Researcher: The target is a HicA family toxin from a Kineococcus type II toxin-antitoxin system, and the site spans several loops and a helical patch. The binder is an antibody Fv, with each chain numbered sequentially.

Target: MAGTTPADDARFDRLRKLAKAKGWTLEAPTKRHPGYLLTSGKPGEKDARIAFGAAGPVLTLAEVESWLQDLPRA

Starting Fv: VH: EVKLQESGAELVKPGASVKLSCKASGYTITDYSMDWVKQRPGQGLEWIGNIYPDIDLLNYNEKFKNKATLTVDTSSSTAYMQLSSLTSDDSAVYYCARIYGPPTTTGGNYLAFWGQGTSVTVSS VL: DIVMTQSQKFMSTSVGDRVSITCKASQNIRNSLSWYQQKPGKSPKPLIYWASKRYTGVPDRFTGSRSGTDFTLTISNVQSEDLADYFCEQRRLSPATFGAGTKLELK

This is the structural model for those sequences.
Amino acid sequence: MAGTTPADDARFDRLRKLAKAKGWTLEAPTKRHPGYLLTSGKPGEKDARIAFGAAGPVLTLAEVESWLQDLPRA
Amino acid sequence: EVKLQESGAELVKPGASVKLSCKASGYTITDYSMDWVKQRPGQGLEWIGNIYPDIDLLNYNEKFKNKATLTVDTSSSTAYMQLSSLTSDDSAVYYCARIYGPPTTTGGNYLAFWGQGTSVTVSS
Amino acid sequence: DIVMTQSQKFMSTSVGDRVSITCKASQNIRNSLSWYQQKPGKSPKPLIYWASKRYTGVPDRFTGSRSGTDFTLTISNVQSEDLADYFCEQRRLSPATFGAGTKLELK
């Protein structure tokens, strides 16, 4: 993935674990989506809940962190 | 000028299916999310779901996951919503609407452009 | 689902008045709230996005504000063309959800 830094990778790893602990999945950027996706349920399911950021479901890492602060623990 | 032109009114029988269309002009349809919204007479607006064609991401309101199917035909610049197993509860005006900006644009996640609406009436 | 509550179904006003329409979110949605105007037989039109930013061409008599999960659309110097239904929408978490609407009417 072009453009990620070691700091971004470390932050992603921490946030991915936090998301999983709260019952959510964090997906890293790909060629198809140039930002992060945060979902509840199985990714790709019709009724999976998707966290939206300011511009839609493709989040910045800062938006992911803000989102996880708002999610209730199970 | 961004324009969303929806298909004409539908009078259909219970149990049938209908496929509504939303022709987009003034932009490249694959660059933006397209949302569908239901409005019954005297009632509020219900979000059905959206499709992000270039990121192949479909999101449905669980209430509509077995009712609605969203697709996009890029060659005709047309979004479609198929409604199945129609009942009287499906009688409504259905809007297509486009978000202001692409998924990566800050502040763009609101419904800036709306079609004129398609009335669907389900009757015996 | 995130519930958006518009507590007043109807609000009566006169031309020239100042009115405030409220919308409460059932959980924190940050600034992911928009306001729409809808007139009879017409599609909704955006007024406010990101809680407080005006859509292009919207008169500055329309303002949006946020306090926590409480959101307010204020219309100063109400004009006759402002008599319409007003809906809030959250787009923080799918499914996106709308308030039930507030109809602004003449006294």
């Amino acid at each position: 993935m072009a453009g990620t830094t070691p700091a971004d990778d470390a932050r992603f790893d921490r946030l991915r674990k936090l998301a999983k602990a709260k019952g959510w999945t964090l997906e890293a950027p790909t060629k198809r989506h140039p930002g992060y996706l945060l979902t509840s349920g199985k990714p790709g399911e019709k009724d999976a809940r998707i966290a939206f950021g300011a511009a839609g479901p493709v989040l910045t890492l800062a938006e992911v962190e803000s989102w996880l602060q708002d999610l209730p623990r199970a | 000028e961004v324009k969303l032109q929806e298909s004409g009114a539908e009078l259909v029988k219970p149990g049938a299916s209908v496929k509504l269309s939303c022709k987009a002009s003034g932009y490249t349809i694959t660059d933006y999310s397209m949302d569908w919204v239901k409005q019954r007479p005297g009632q509020g607006l219900e979000w059905i779901g959206n499709i992000y064609p270039d990121i192949d991401l479909l999101n449905y309101n669980e209430k509509f996951k077995n009712k609605a199917t969203l697709t996009v035909d890029t060659s005709s610049s047309t979004a479609y919503m198929q409604l199945s197993s129609l009942t009287s509860d499906d009688s409504a005006v259905y809007y297509c609407a486009r978000i202001y900006g692409p998924p990566t644009t800050t502040g763009g996640n609101y419904l800036a452009f709306w079609g004129q609406g398609t009335s669907v009436t389900v009757s015996s | 689902d995130i519930v958006m509550t518009q507590s007043q179904k109807f609000m009566s006003t006169s031309v020239g008045d100042r009115v405030s329409i409220t919308c409460k979110a059932s959980q924190n949605i940050r600034n992911s709230l928009s306001w729409y105007q809808q007139k009879p037989g017409k599609s909704p039109k955006p007024l406010i996005y990101w809680a407080s930013k005006r859509y292009t061409g919207v008169p500055d008599r329309f303002t949006g504000s946020r306090s926590g999960t409480d959101f307010t659309l204020t219309i100063s110097n109400v004009q006759s063309e402002d008599l319409a239904d007003y809906f809030c929408e959250q787009r923080r978490l799918s499914p996106a959800t709308f308030g039930a609407g507030t109809k602004l009417e003449l006294k």

Modeller: Every structure and binding effect here is a prediction, however plausible, and none is measured.

Researcher: Is the light-chain Ser94Glu mutant a stronger binder than our baseline, the starting Fv?

Modeller: No, it is predicted to be weaker. Serine hydrogen-bonds to the target's Arg49 and Ile50 and rests against Phe52. Glutamate keeps the Ile50 and Phe52 contacts but loses the Arg49 bond, and heavy-chain Tyr60 lets go of the target's Lys46. The longer, charged side chain probably fits less well.

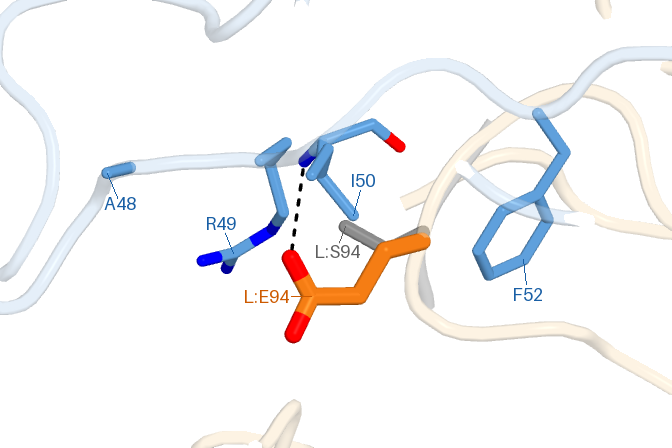
Light-chain Ser94Glu, with the old side chain gray, the new one orange, and target Ala48, Arg49, Ile50 and Phe52 blue. Dashes in these pictures mark polar contacts in a single prediction; the text follows the consensus of the predictions, so the two can differ.

Researcher: With light-chain Arg92Tyr, is binding tightened or loosened?

Modeller: Loosened, by the look of the prediction. Arginine forms a salt bridge with the target's Asp70, lies against Trp67 and bonds backbone to backbone with Phe52. The mutant has no reliable placement, but the missing positive charge is a likely cause.

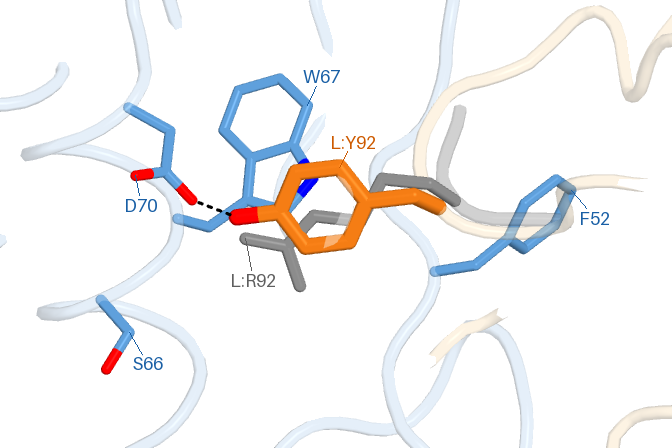
Light-chain Arg92Tyr with target Phe52, Ser66, Trp67 and Asp70.

Researcher: Does light-chain Arg91Tyr leave binding intact?

Modeller: No, it is expected to impair binding severely. Arginine only grazes the target's Phe52, and the mutant cannot be placed with confidence, so the contacts don't explain the loss.

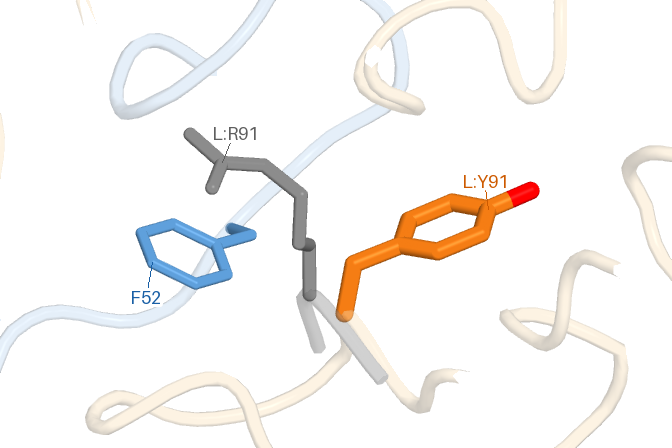
Light-chain Arg91Tyr with target Phe52.

Researcher: Light-chain Ser94Asp: keep or toss?

Modeller: Toss; predicted binding worsens sharply, with no dependable pose. Both acids fare worse than serine despite the target's nearby Arg49, which suggests that bonding to the Ile50 backbone suits a small, neutral hydroxyl.

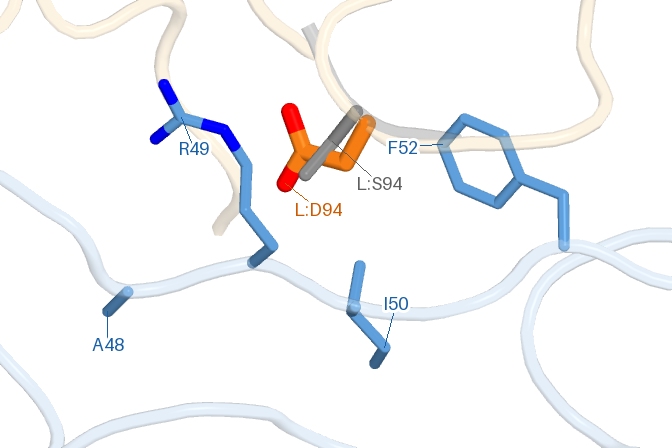
Light-chain Ser94Asp with target Ala48, Arg49, Ile50 and Phe52.

Researcher: Determine whether binding rises after heavy-chain Asn109Ser.

Modeller: No, it falls steeply in the model. Asparagine bonds through its backbone to the target's Ala54 and nestles against Ala55 and Gly56. The mutant's pose is uncertain, but serine may be too short to cover that loop.

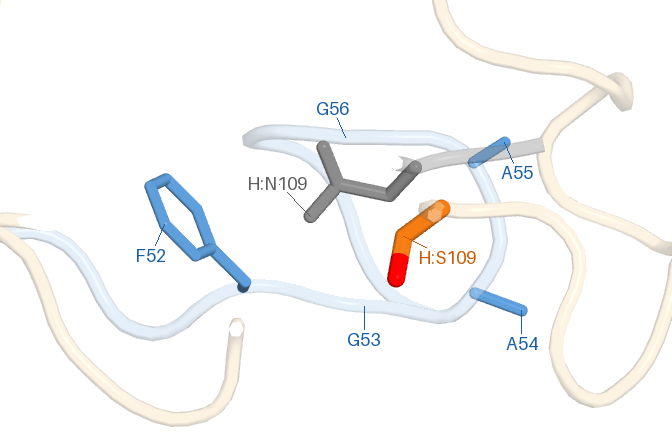
Heavy-chain Asn109Ser with target Phe52 through Gly56.

Researcher: Is heavy-chain Ile55Leu stronger than the baseline?

Modeller: Yes, it is predicted to be stronger and becomes the baseline. Isoleucine touches the target's Arg32 and His33, whereas leucine touches His33 and Val58. Branching farther from the backbone may help it reach that hydrophobic valine. Heavy-chain Leu57 also picks up the target's Leu37, though contacts with Asp47 and one bond to Ala54 are lost.

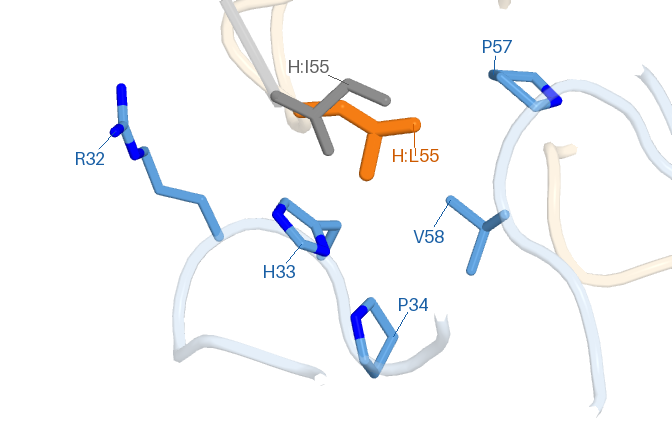
Heavy-chain Ile55Leu with target Arg32, His33, Pro34, Pro57 and Val58.

Researcher: Does heavy-chain Tyr110Leu tighten or loosen binding?

Modeller: Seemingly neither, as modelled, so tyrosine stays. Neither side chain makes lasting contact with the target. Next door, heavy-chain Asn109 trades its contact with the target's Gly56 for a hydrogen bond to the Gly53 backbone.

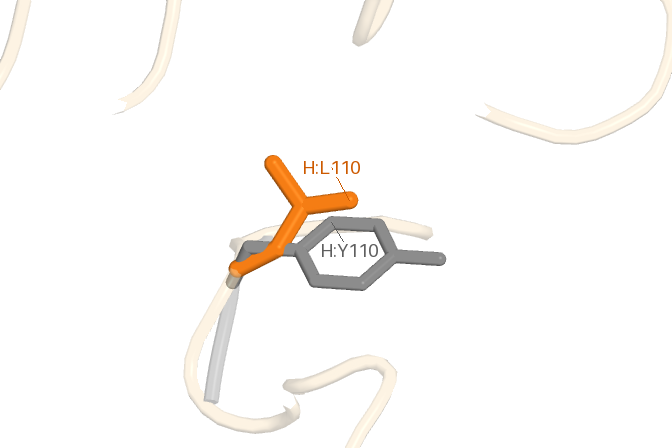
Heavy-chain Tyr110Leu, with no target residue close enough to draw.

Researcher: Is binding intact after light-chain Arg91Gln?

Modeller: No, predicted binding is badly impaired. Glutamine brushes the target's Phe52 just as arginine does, and heavy-chain Leu57 loses the target's Leu37, which hardly explains so large a drop. Since tyrosine also does poorly, arginine may support the shape of its own loop.

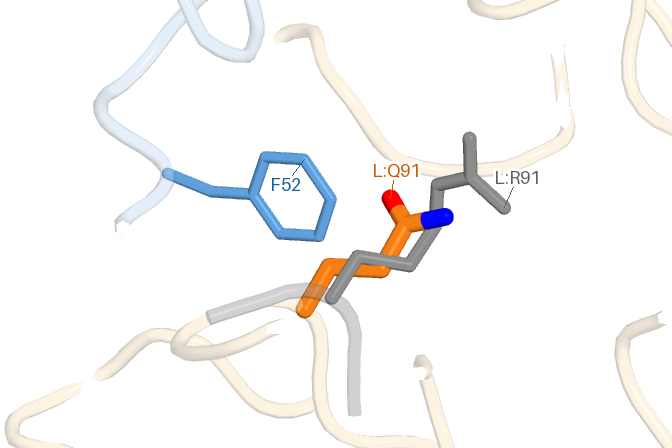
Light-chain Arg91Gln with target Phe52.

Researcher: Do we keep or toss light-chain Arg92Asp?

Modeller: Toss; computed binding is much worse. Aspartate retains the contacts with the target's Phe52 and Trp67, but the Asp70 salt bridge goes, as does the one between light-chain Asp1 and the target's Arg49. Together with the tyrosine mutant, this points to a need for positive charge opposite Asp70.

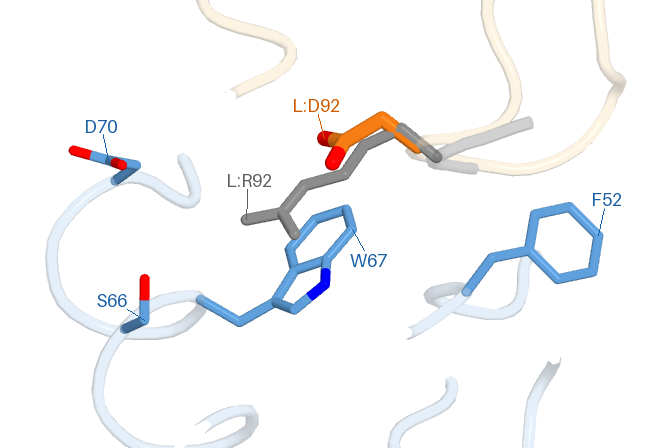
Light-chain Arg92Asp with target Phe52, Ser66, Trp67 and Asp70.

Researcher: Does binding rise after heavy-chain Leu55Pro?

Modeller: No, it is predicted to plunge, and no convincing pose emerges. Proline probably lacks leucine's reach toward the target's His33 and Val58, and its ring may distort the binder's loop.

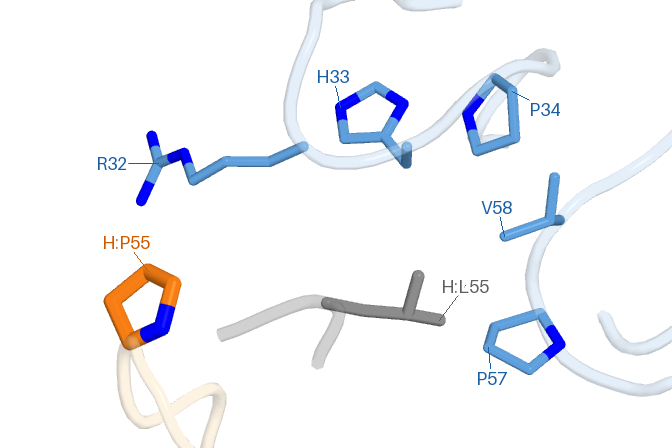
Heavy-chain Leu55Pro laid onto the earlier design's pose, with target Arg32, His33, Pro34, Pro57 and Val58.

Researcher: Is heavy-chain Tyr52Phe a stronger binder than the baseline?

Modeller: No, far weaker in the prediction. Tyrosine sits against the target's Pro57, while phenylalanine holds no consistent contact. Backbone bonds to the target's Ala54 rearrange, and light-chain Arg30 loses its bond to the target's Ser66. Only a hydroxyl is removed, so it perhaps helps position the ring.

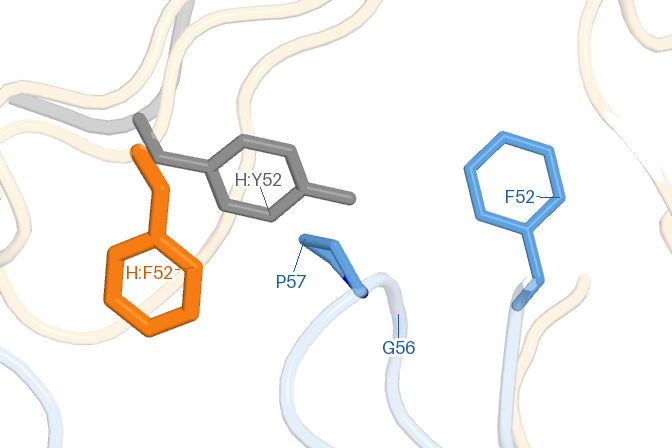
Heavy-chain Tyr52Phe with target Phe52, Gly56 and Pro57.

Researcher: With light-chain Arg30Tyr, is binding tighter or looser?

Modeller: Much looser, going by the model, which cannot settle on a pose. Arginine hydrogen-bonds to the target's Ser66 and makes a second salt bridge to Asp70. A neutral ring cannot replace that charge pairing, which likely accounts for the drop.

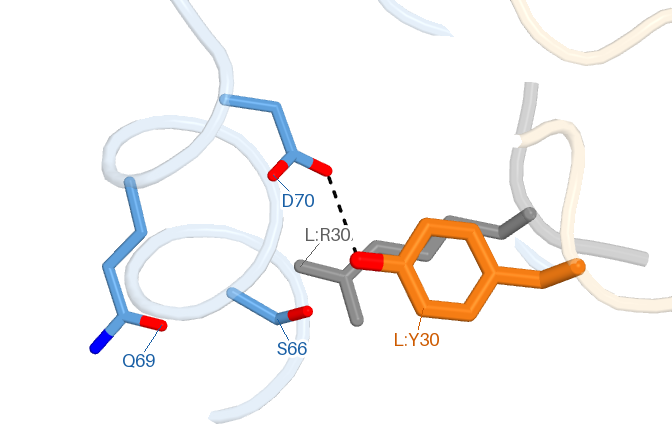
Light-chain Arg30Tyr with target Ser66, Gln69 and Asp70.

Researcher: Does heavy-chain Pro102Ile leave binding intact?

Modeller: No, it is expected to impair binding. Both residues only skim the target's Ala55, and heavy-chain Asn109 even gains a backbone bond to the target's Ala54. The contacts offer no explanation, though proline may usefully stiffen its loop.

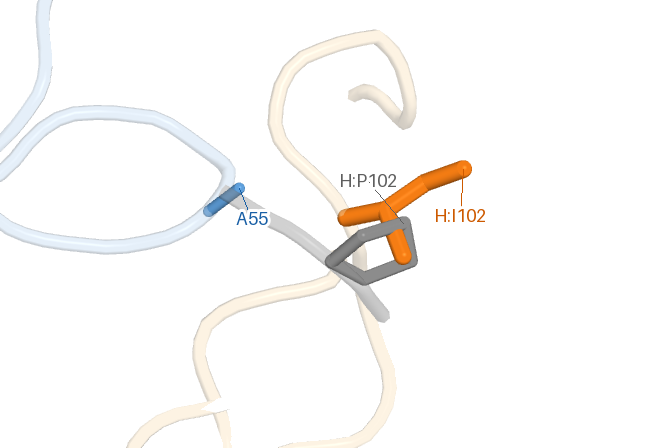
Heavy-chain Pro102Ile with target Ala55, the old binder laid onto the new pose.

Researcher: Heavy-chain Ile99Gln: keep or toss?

Modeller: Keep; predicted binding improves, making this the baseline. Isoleucine has no stable target contact, but glutamine hydrogen-bonds to the backbone of the target's Ala55. Its amide plausibly satisfies a polar group that a hydrocarbon cannot. Heavy-chain Thr104 also gains contact with the target's Pro34, and heavy-chain Asn109 bonds to Ala54, while heavy-chain Asn59 slips off Ile50.

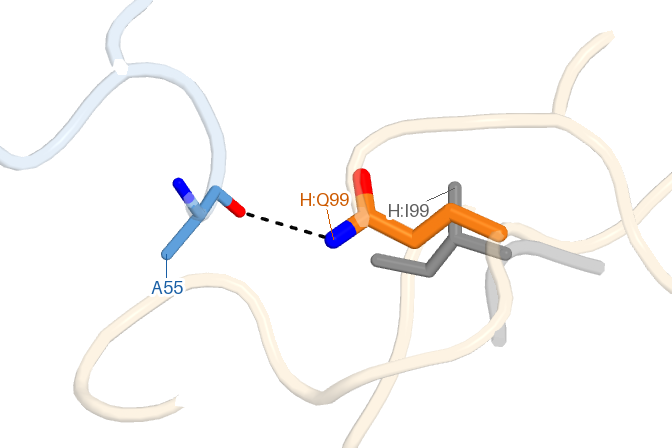
Heavy-chain Ile99Gln with target Ala55.

Researcher: Determine whether heavy-chain Leu57Gly raises binding.

Modeller: No, computed binding falls a long way, with no trustworthy pose. Leucine leans on the target's Pro57. Glycine removes that hydrophobic surface and adds flexibility, and either could be the cause.

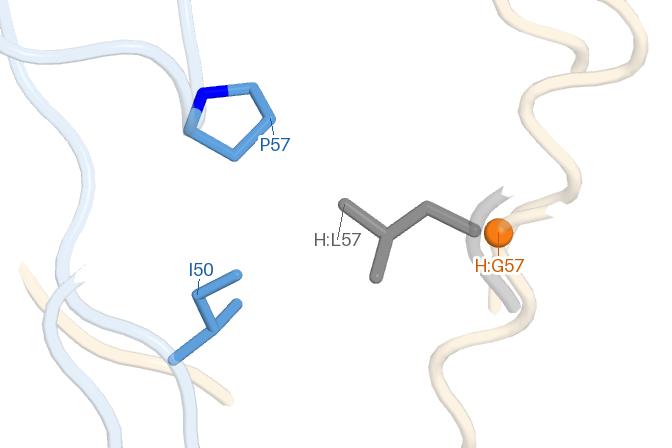
Heavy-chain Leu57Gly laid onto the earlier design's pose, with target Ile50 and Pro57.

Researcher: Is heavy-chain Asp54Tyr stronger than the baseline?

Modeller: No, it is predicted to be much weaker. Aspartate has a backbone hydrogen bond with the target's Arg32, which tyrosine scarcely reaches. Heavy-chain Asp56 loses the target's Arg32 too, and heavy-chain Leu55 replaces Leu57 against the target's Pro57. Light-chain Asp1 also loses its salt bridge. The bulky ring seems to rearrange the loop, and new contacts with the target's Ile50 and Lys46 don't compensate.

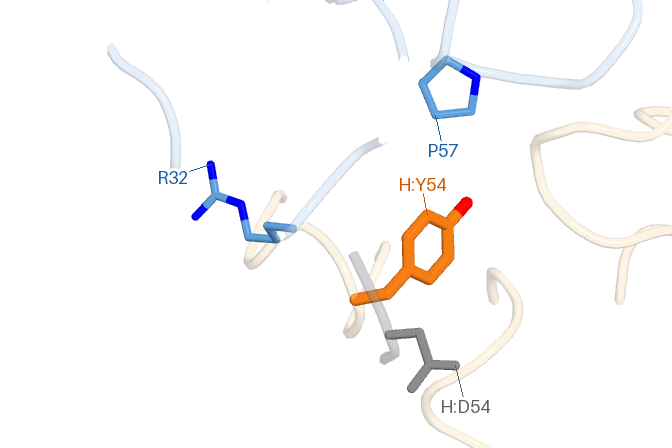
Heavy-chain Asp54Tyr with target Arg32 and Pro57.

Researcher: Which design comes out best overall?

Modeller: The one carrying heavy-chain Ile55Leu + Ile99Gln. It is predicted to bind far better than the starting Fv, with moderate confidence in its interface.

Final Fv: VH: EVKLQESGAELVKPGASVKLSCKASGYTITDYSMDWVKQRPGQGLEWIGNIYPDLDLLNYNEKFKNKATLTVDTSSSTAYMQLSSLTSDDSAVYYCARQYGPPTTTGGNYLAFWGQGTSVTVSS VL: DIVMTQSQKFMSTSVGDRVSITCKASQNIRNSLSWYQQKPGKSPKPLIYWASKRYTGVPDRFTGSRSGTDFTLTISNVQSEDLADYFCEQRRLSPATFGAGTKLELK

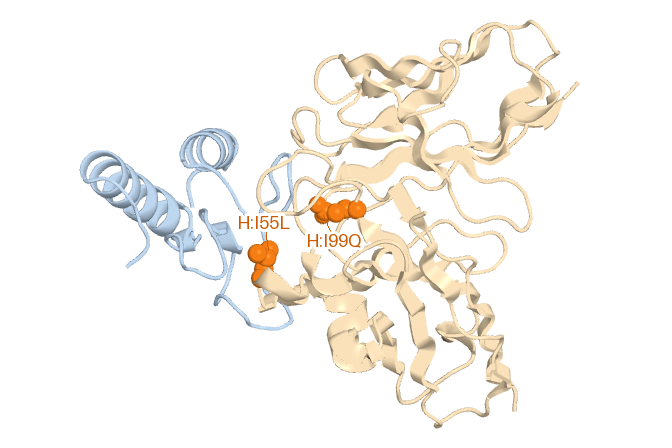
The final complex, with the target pale blue, the binder pale orange and the changed side chains as orange spheres.

Researcher: What does this target want from a binder?

Modeller: The predictions favor positive charge facing the target's Asp70, supplied by light-chain Arg30 and Arg92, and a small neutral hydroxyl, light-chain Ser94, at the target's Ile50 backbone. The target's His33, Pro57 and Val58 suit nonpolar packing from heavy-chain Leu55, Leu57 and Tyr52, the last with its hydroxyl retained. The target's Ala54 to Gly56 stretch suits the amide-bearing heavy-chain Gln99 and Asn109.

The predictions argue against acids at light-chain 92 or 94, tyrosine in place of the light-chain arginines or heavy-chain Asp54, and shorter side chains at heavy-chain 55, 57 or 109. They also favor leaving light-chain Arg91 and heavy-chain Pro102 alone, even though both make little contact with the target.